Nanobody mutations against a cytochrome c5 family protein from Pelagibaculum spongiae

The starting design was a 120-residue nanobody, modelled against a largely loop-built surface of a cytochrome c5 family protein from Pelagibaculum spongiae.

Starting nanobody: QVQLQESGGGLVQPGGSLRLSCAASGLSIKNFPVSWYRQAPGKERELVATTSGGTGITQYADSVKGRFTISRDNAKNTVSLQMNSLKPEDTAVYYCNLFVVVGGGAYFYWGQGTQVTVSS

Target: MKHLKIASLSVIMLMPSVVAAQPATQIYKQHCSTCHSSGIAGAPRKGSKYGWQSRLEAAGSIEQLVVSAKKGRRSMPPKGLCVSCSDTELRAAIEFMMQ

Co-folded model of the target and the binder:
Amino acid sequence: MKHLKIASLSVIMLMPSVVAAQPATQIYKQHCSTCHSSGIAGAPRKGSKYGWQSRLEAAGSIEQLVVSAKKGRRSMPPKGLCVSCSDTELRAAIEFMMQ
Amino acid sequence: QVQLQESGGGLVQPGGSLRLSCAASGLSIKNFPVSWYRQAPGKERELVATTSGGTGITQYADSVKGRFTISRDNAKNTVSLQMNSLKPEDTAVYYCNLFVVVGGGAYFYWGQGTQVTVSS
Repeated sequence: MKHLKIASLSVIMLMPSVVAAQPATQIYKQHCSTCHSSGIAGAPRKGSKYGWQSRLEAAGSIEQLVVSAKKGRRSMPPKGLCVSCSDTELRAAIEFMMQ
Repeated sequence: QVQLQESGGGLVQPGGSLRLSCAASGLSIKNFPVSWYRQAPGKERELVATTSGGTGITQYADSVKGRFTISRDNAKNTVSLQMNSLKPEDTAVYYCNLFVVVGGGAYFYWGQGTQVTVSS
């Protein structure tokens, strides 16, 4: 009687830890809405097409709006105090407010 | 009149610890974000840590995460920054900032800064 030794090759599935980006709605609610919901200190209001278009034209591009948000300006603190926000997350929050 | 006064800076060896304090007067900090910024010579001022008003959510720059801890004591109207495992790169003037949104306006209040020097 021939005993066939079957070597079981156990494939260990290494699941990558995916750190999901923060949703733009969460970033807005937690960090932007204090000023951008009502236009405090001249902040362009969420959903104000004229207000955001004016800022986009002044900056020249969405990328320059992100740079401005990262540095902060006048009454806006850097990143709206979202210290953990990436450039991509800030862009998504700005695009959310532009809608 | 709103005033912020930082204290607790000094000279420390790499790997050492310092605890900075920011005492506010003239306005309660309870409902407003308080932040620590730092500025090294020849560099732009950078945001290091923040504690939100209300919920007290804390956030940290990647360069200090796990080493620095911001805490707030609304009863004493103070914010502290515990700095552990200090590195030469942490050498800077550290500034406390209160960000106030009220009556249609938004205002920054700054302390005068406290020097932290990390040198062997």

Residues are numbered sequentially along each chain, not by an antibody scheme. Every structure and binding effect described here comes from prediction, not experiment.

The nanobody's CDR3 spanned two parts of the target. V101 rested against the target's helical T34 and C35 and loop residue I40, and G104 made a backbone-to-backbone hydrogen bond with target A41. Nearby, F99 lay on target P77, F108 covered target S75, M76 and P77, and the A106 backbone bonded to target S75.

Further along the target, P78 met the nanobody's framework Y37, while L81 and V83 were cradled by the nanobody's P33, L47 and T50. Q59 in CDR2 hydrogen-bonded to the target backbone at L81, V83 and S84, and to the S84 side chain. This design was the first lead, and each mutant was made from, and compared with, the current lead.

The first mutant, V101N/G105M in CDR3, gave a large predicted loss. No reliable complex emerged. V101 had lain against target T34, C35 and I40, a largely nonpolar patch that may suit an amide poorly. G105 had only grazed target I40 and A41, but its flexibility could also have mattered.

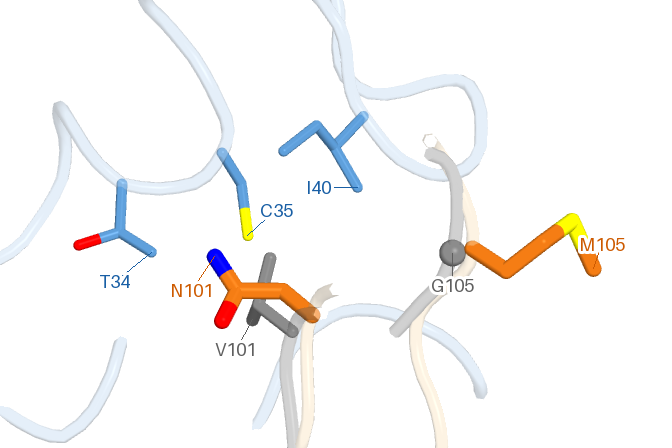
V101N/G105M near target T34, C35 and I40, with old side chains in gray, new ones in orange and target residues in blue. Here and below, any dashes link polar atoms that lie close in one sampled model; only those that persist from model to model count as bonds in the text.

With Q59Y/F99M, predicted affinity was much lower. The binding mode became uncertain. Tyrosine probably could not reproduce the hydrogen bonds of Q59 to the target's L81–S84 loop, and methionine lacks the flat ring that F99 had set against target P77.

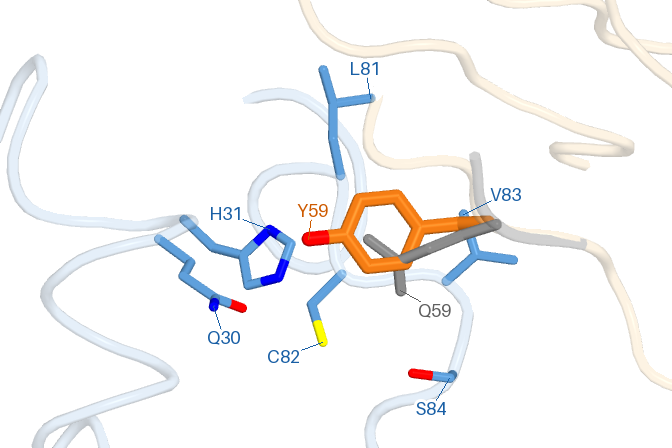
Q59Y, laid onto the earlier design's pose, near target H31 and L81–S84.

G105W/A106S/F108M, all in CDR3, was computed to be strongly unfavorable. The model could not place this mutant with confidence. It lost the ring covering target S75–P77 and added considerable bulk beside A106, whose backbone had bonded to target S75. Any of the changes could have disturbed the loop.

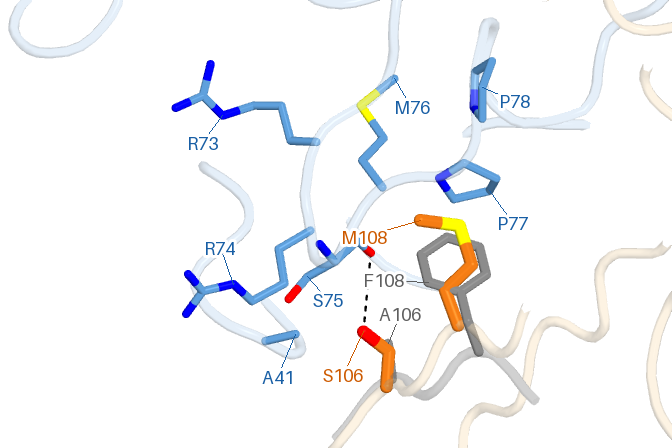
F108M and A106S near target A41 and R73–P78.

Predicted binding was reduced by T50I/G104Q. No dependable pose was found. Isoleucine looks a reasonable replacement for CDR2's T50 against the hydrophobic target V83, and glutamine could in principle keep the G104 backbone bond to target A41, so the old contacts do not explain the loss.

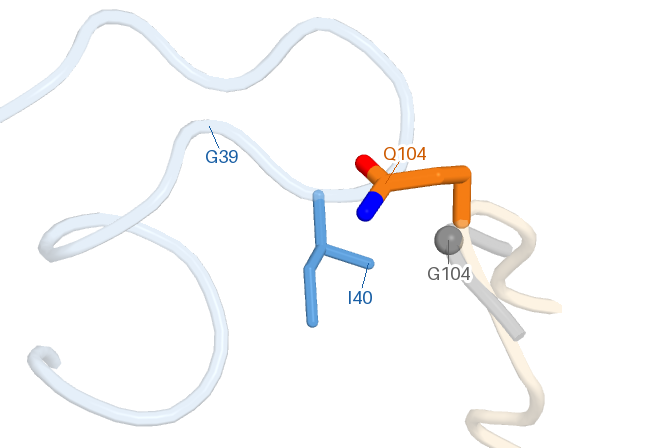
G104Q near target G39 and I40.

F99L/F108W was predicted to be very harmful. Both rings that had met target P77 were replaced, one by a branched aliphatic group and the other by a larger ring, and no convincing complex formed. Since both sites stayed hydrophobic, shape probably mattered here.

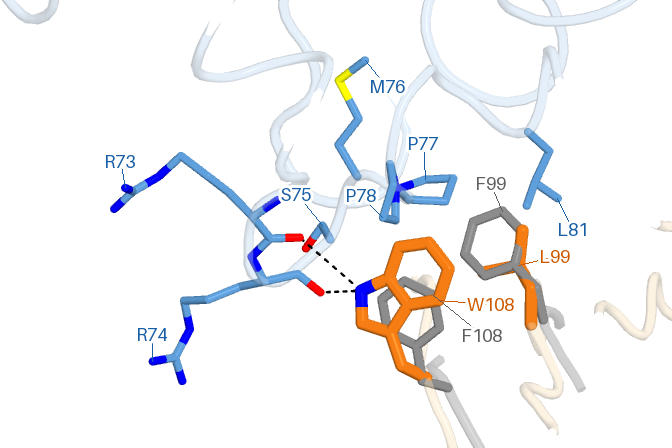
F108W and F99L near target R73–P78 and L81.

Next came T50V/F108G, a predicted loss. Its placement on the target was unresolved. Valine closely matches the size of T50 beside target V83, whereas glycine removes the whole side chain that had covered target S75–P77. The latter is the likelier cause, although it was not tested alone.

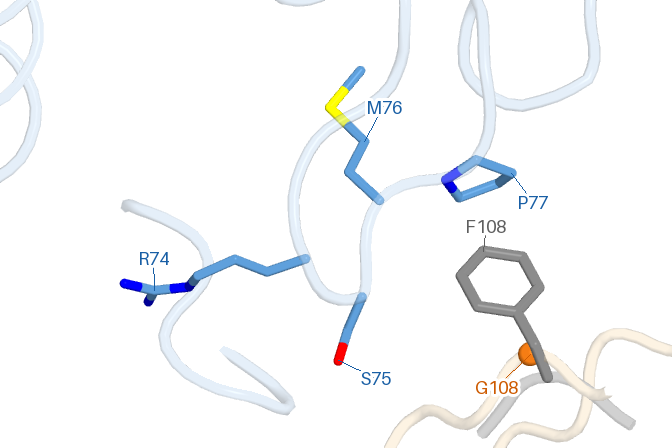
F108G near target R74–P77.

G104R/G105R/F108Q left predicted binding essentially unchanged. R104 kept the backbone bond to target A41 and added hydrogen bonds to the backbone of target S38 and G39, while R105, like the glycine before it, only brushed the surface. Q108 still lay against target S75 and P77 and now bonded to the backbone of target R74 and M76. The nanobody's Y37 and W110 gained contacts with target P78, and F99 with target L81, but Q59 lost its bonds to target V83 and S84. Gains and losses may have cancelled, and the mutant was not kept.

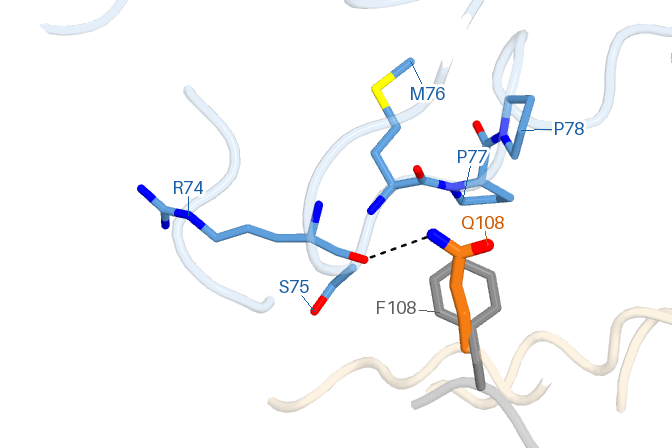
F108Q near target R74–P78.

For P33F/S35R/F99Q, predicted affinity fell sharply. The model gave no trustworthy arrangement. In CDR1, P33 had rested on target L81 and S35 had just reached it, so larger residues may have crowded that leucine. The ring facing target P77 was lost at the same time.

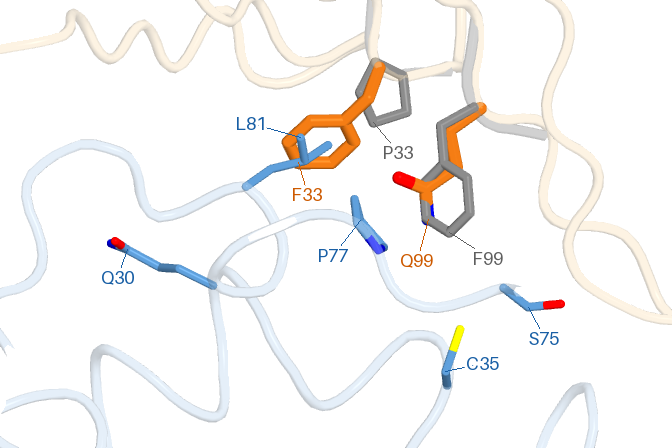
P33F and F99Q, laid onto the earlier design's pose, near target C35, S75, P77 and L81.

F99E/F108I also produced a large predicted loss. The complex was poorly defined. A carboxylate would be costly to bury against target P77, and isoleucine offers neither the flat face of F108 nor a polar group for the neighboring target backbone.

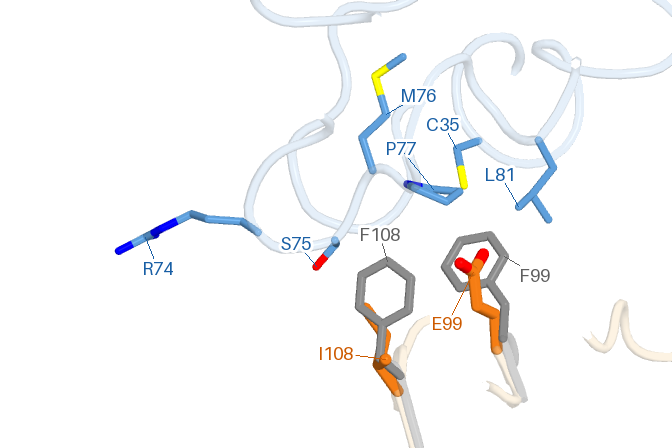
F108I and F99E, laid onto the earlier design's pose, near target R74–P77 and L81.

G104A/F108A was computed to be highly unfavorable. No clear pose survived. Alanine at 108 is probably too short to cover target S75–P77. At 104, beside target A41, it restricts the backbone without offering the reach that arginine had shown.

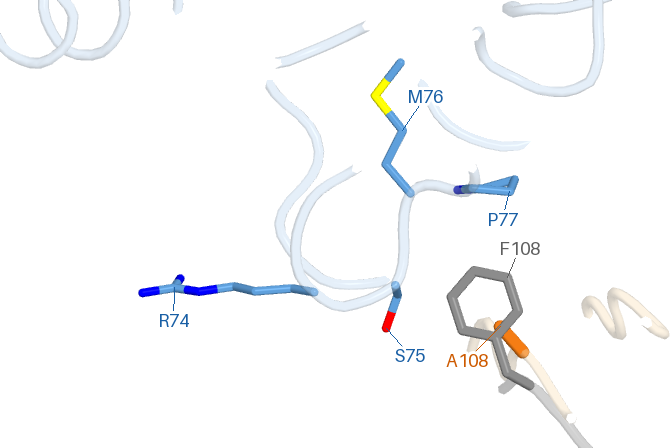
F108A near target R74–P77.

Predicted affinity was lower for V101I/G104S/F108Q. I101 kept contact with target T34 and C35 but not I40, and S104 retained only the backbone bond to target A41. Q108 lay on target P77 and bonded to the backbone of target R73, R74 and M76, and F99 reached target L81. As in the earlier F108Q mutant, Q59 lost its bonds to target V83 and S84, this time with no arginine at 104 that might compensate.

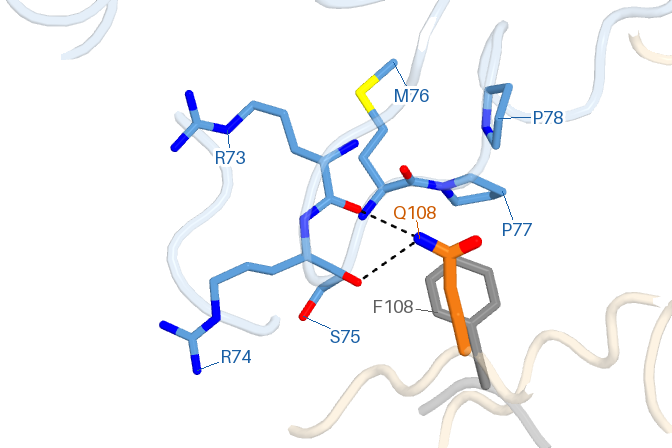
F108Q near target R73–P78.

With S35T/G104R/F108H, predicted binding was improved. R104 kept the bond to target A41, lay along target I40 and bonded to the backbone of target S38 and G39. H108 preserved a ring against target S75 and P77 and added a hydrogen bond to the S75 backbone. T35, like serine, hardly touched target L81, and the nanobody's L47 lost contact with that leucine. The CDR3 changes plausibly helped by pairing surface contact with polar bonds while Q59 stayed engaged. This mutant became the current lead.

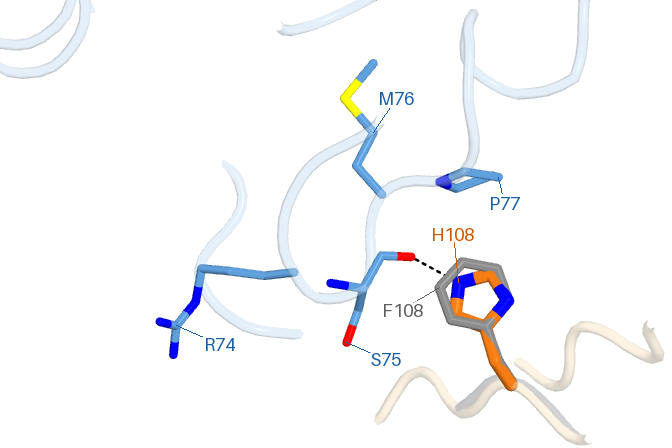
F108H near target R74–P77.

T35S/Q59D brought a further predicted gain. Position 35 returned to serine, still at the margin of target L81, and L47 regained its contact there. D59 gave up the glutamine's bond to the target L81 backbone and its contact with target C82, but kept the bonds to target V83 and S84 and now sat against both. A short carboxylate is well suited to accepting bonds from backbone amides and a serine hydroxyl, though the reversion may share the credit. Both mutations were carried forward.

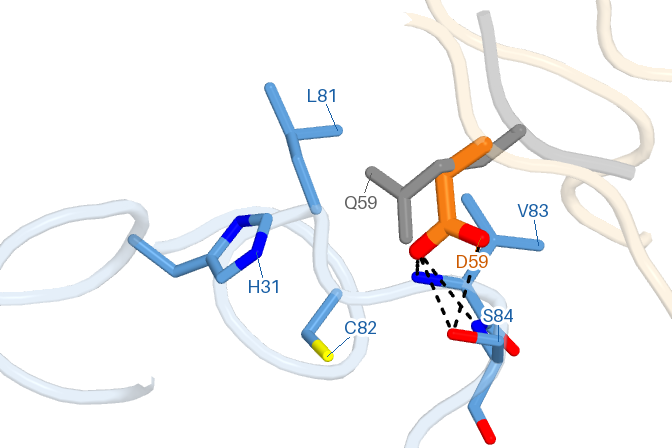
Q59D near target H31 and L81–S84.

D59Q/R104G was predicted to be harmful. Q59 bonded to the target L81 backbone again but no longer to the S84 backbone. G104 merely skimmed target I40 and A41, losing all of the arginine's hydrogen bonds. Because this mutant differed from the start only by F108H, it showed that histidine alone did not account for the current lead's predicted advantage.

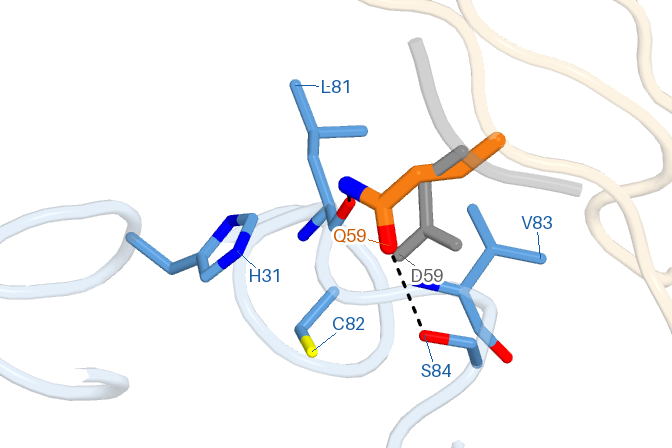
D59Q near target H31 and L81–S84.

Predicted binding was also reduced with G103E/H108A. E103 stayed at the fringe of target I40, as glycine had, while A108 lost the histidine's hold on target S75 and P77. The backbone bonds from R104 to target A41 and from A106 to target S75 disappeared too, despite new contacts from F99 to target L81 and V101 to target C35. The side chain at 108 may therefore help seat the whole of CDR3.

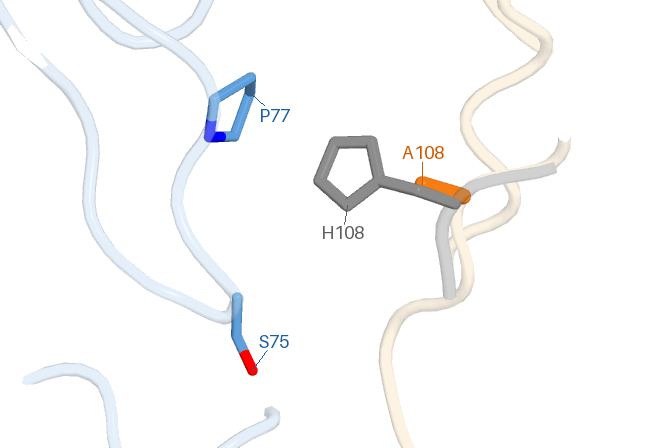
H108A near target S75 and P77.

I57S/V102R was computed to be favorable. Neither position 57 in CDR2 nor position 102 in CDR3 made a lasting contact with the target before or after, so the contacts do not explain the gain. An indirect effect on loop conformation is possible. This mutant became the current lead.

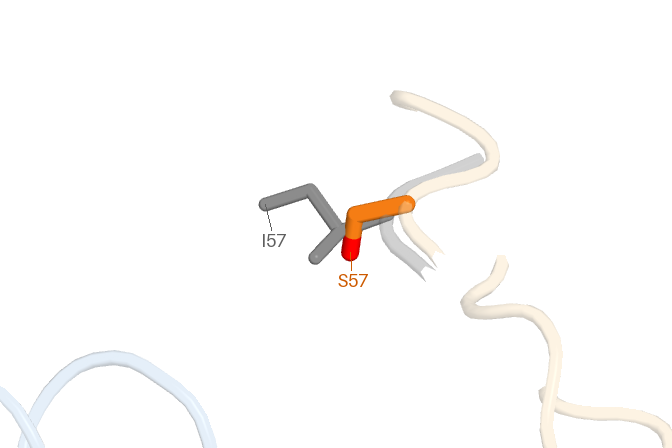
I57S, with no target residue close enough to be drawn.

F99R/H108F caused a large predicted loss. The nanobody could no longer be placed reliably. Phenylalanine at 108 cannot make the histidine's bond to target S75, but it had supported a defined complex in the starting design. Suspicion therefore falls mainly on the charged arginine replacing the ring against target P77.

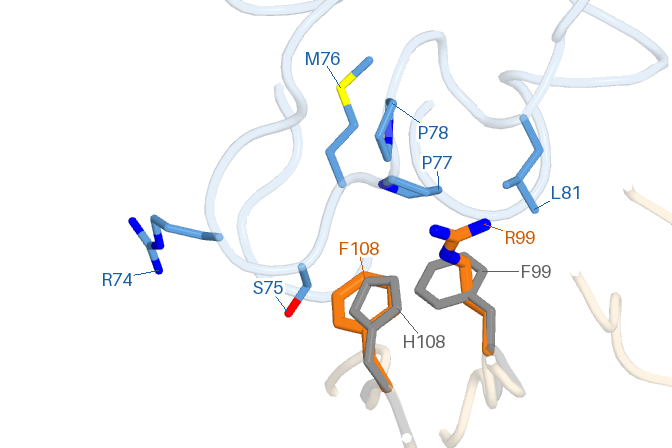
H108F and F99R, laid onto the earlier design's pose, near target R74–P78 and L81.

Predicted affinity was far lower for F99S/R104Y. The pose was again uncertain. Serine would leave target P77 largely uncovered, and a rigid tyrosine is unlikely to follow the arginine's path along target I40 to the backbone of S38 and G39.

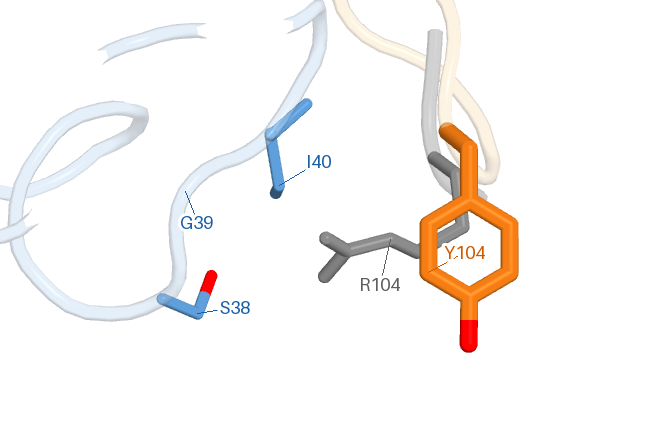
R104Y near target S38, G39 and I40.

D59E/R104K preserved both charges but was computed to be unfavorable. E59 kept the bonds to target V83 and S84 and reached target H31, though it no longer sat against S84. K104 retained only the backbone bond to target A41, losing the contacts with S38, G39 and I40. Side-chain length and hydrogen-bond geometry thus appeared to matter beyond charge.

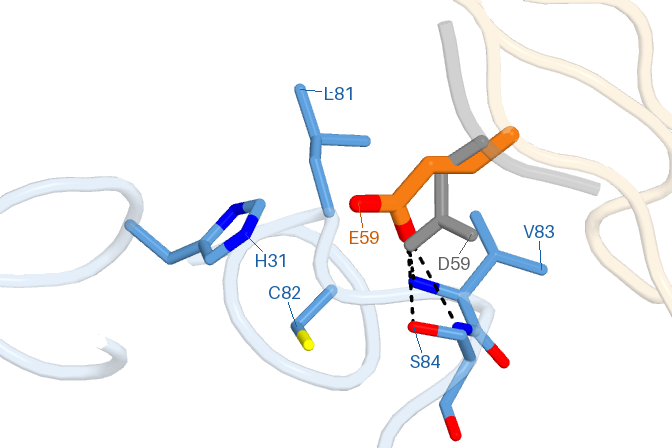
D59E near target H31 and L81–S84.

The best design overall was the lead obtained with I57S/V102R, which differed from the start by I57S/Q59D/V102R/G104R/F108H. Its predicted binding was greatly improved over the starting design, although confidence in the modelled interface was only moderate.

Final nanobody: QVQLQESGGGLVQPGGSLRLSCAASGLSIKNFPVSWYRQAPGKERELVATTSGGTGSTDYADSVKGRFTISRDNAKNTVSLQMNSLKPEDTAVYYCNLFVVRGRGAYHYWGQGTQVTVSS

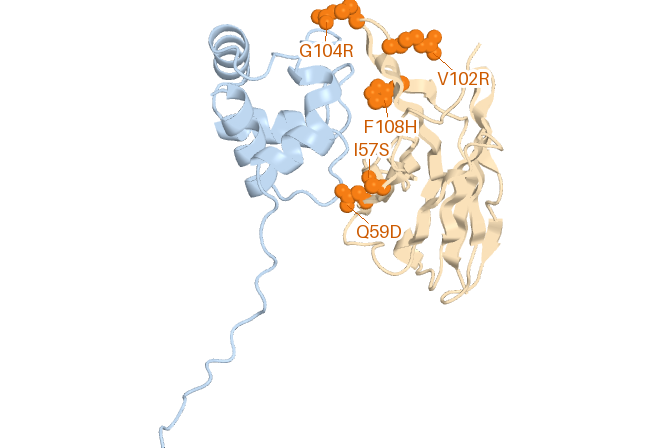
The whole final complex, with the target in pale blue, the nanobody in pale orange and side chains that differ from the start as orange spheres.

The predictions favored a nanobody that covered this target's nonpolar side chains while hydrogen-bonding to its exposed loop backbone. At the center, they favored F99 against target P77, with H108 supplying both a ring and a bond to target S75, and the A106 backbone also holding that serine. At one edge they favored R104, which lay along target I40 and reached the backbone of S38 and G39, with V101 against target T34 and I40. At the other they favored the short, acidic D59 at target V83 and S84. The nanobody's P33, Y37, L47 and T50 completed the surface over target P78, L81 and V83. S57 and R102 were favored as a pair, for no evident structural reason.

The predictions argued most consistently against replacing F99, since every mutant that did so suffered a large computed loss. They also disfavored mutants with glycine or alanine at 108, bulky residues at 33 and 35, asparagine at 101, or the similarly charged pair E59 and K104. Every mutant carried more than one mutation, so these preferences for individual positions remain inferences from combinations.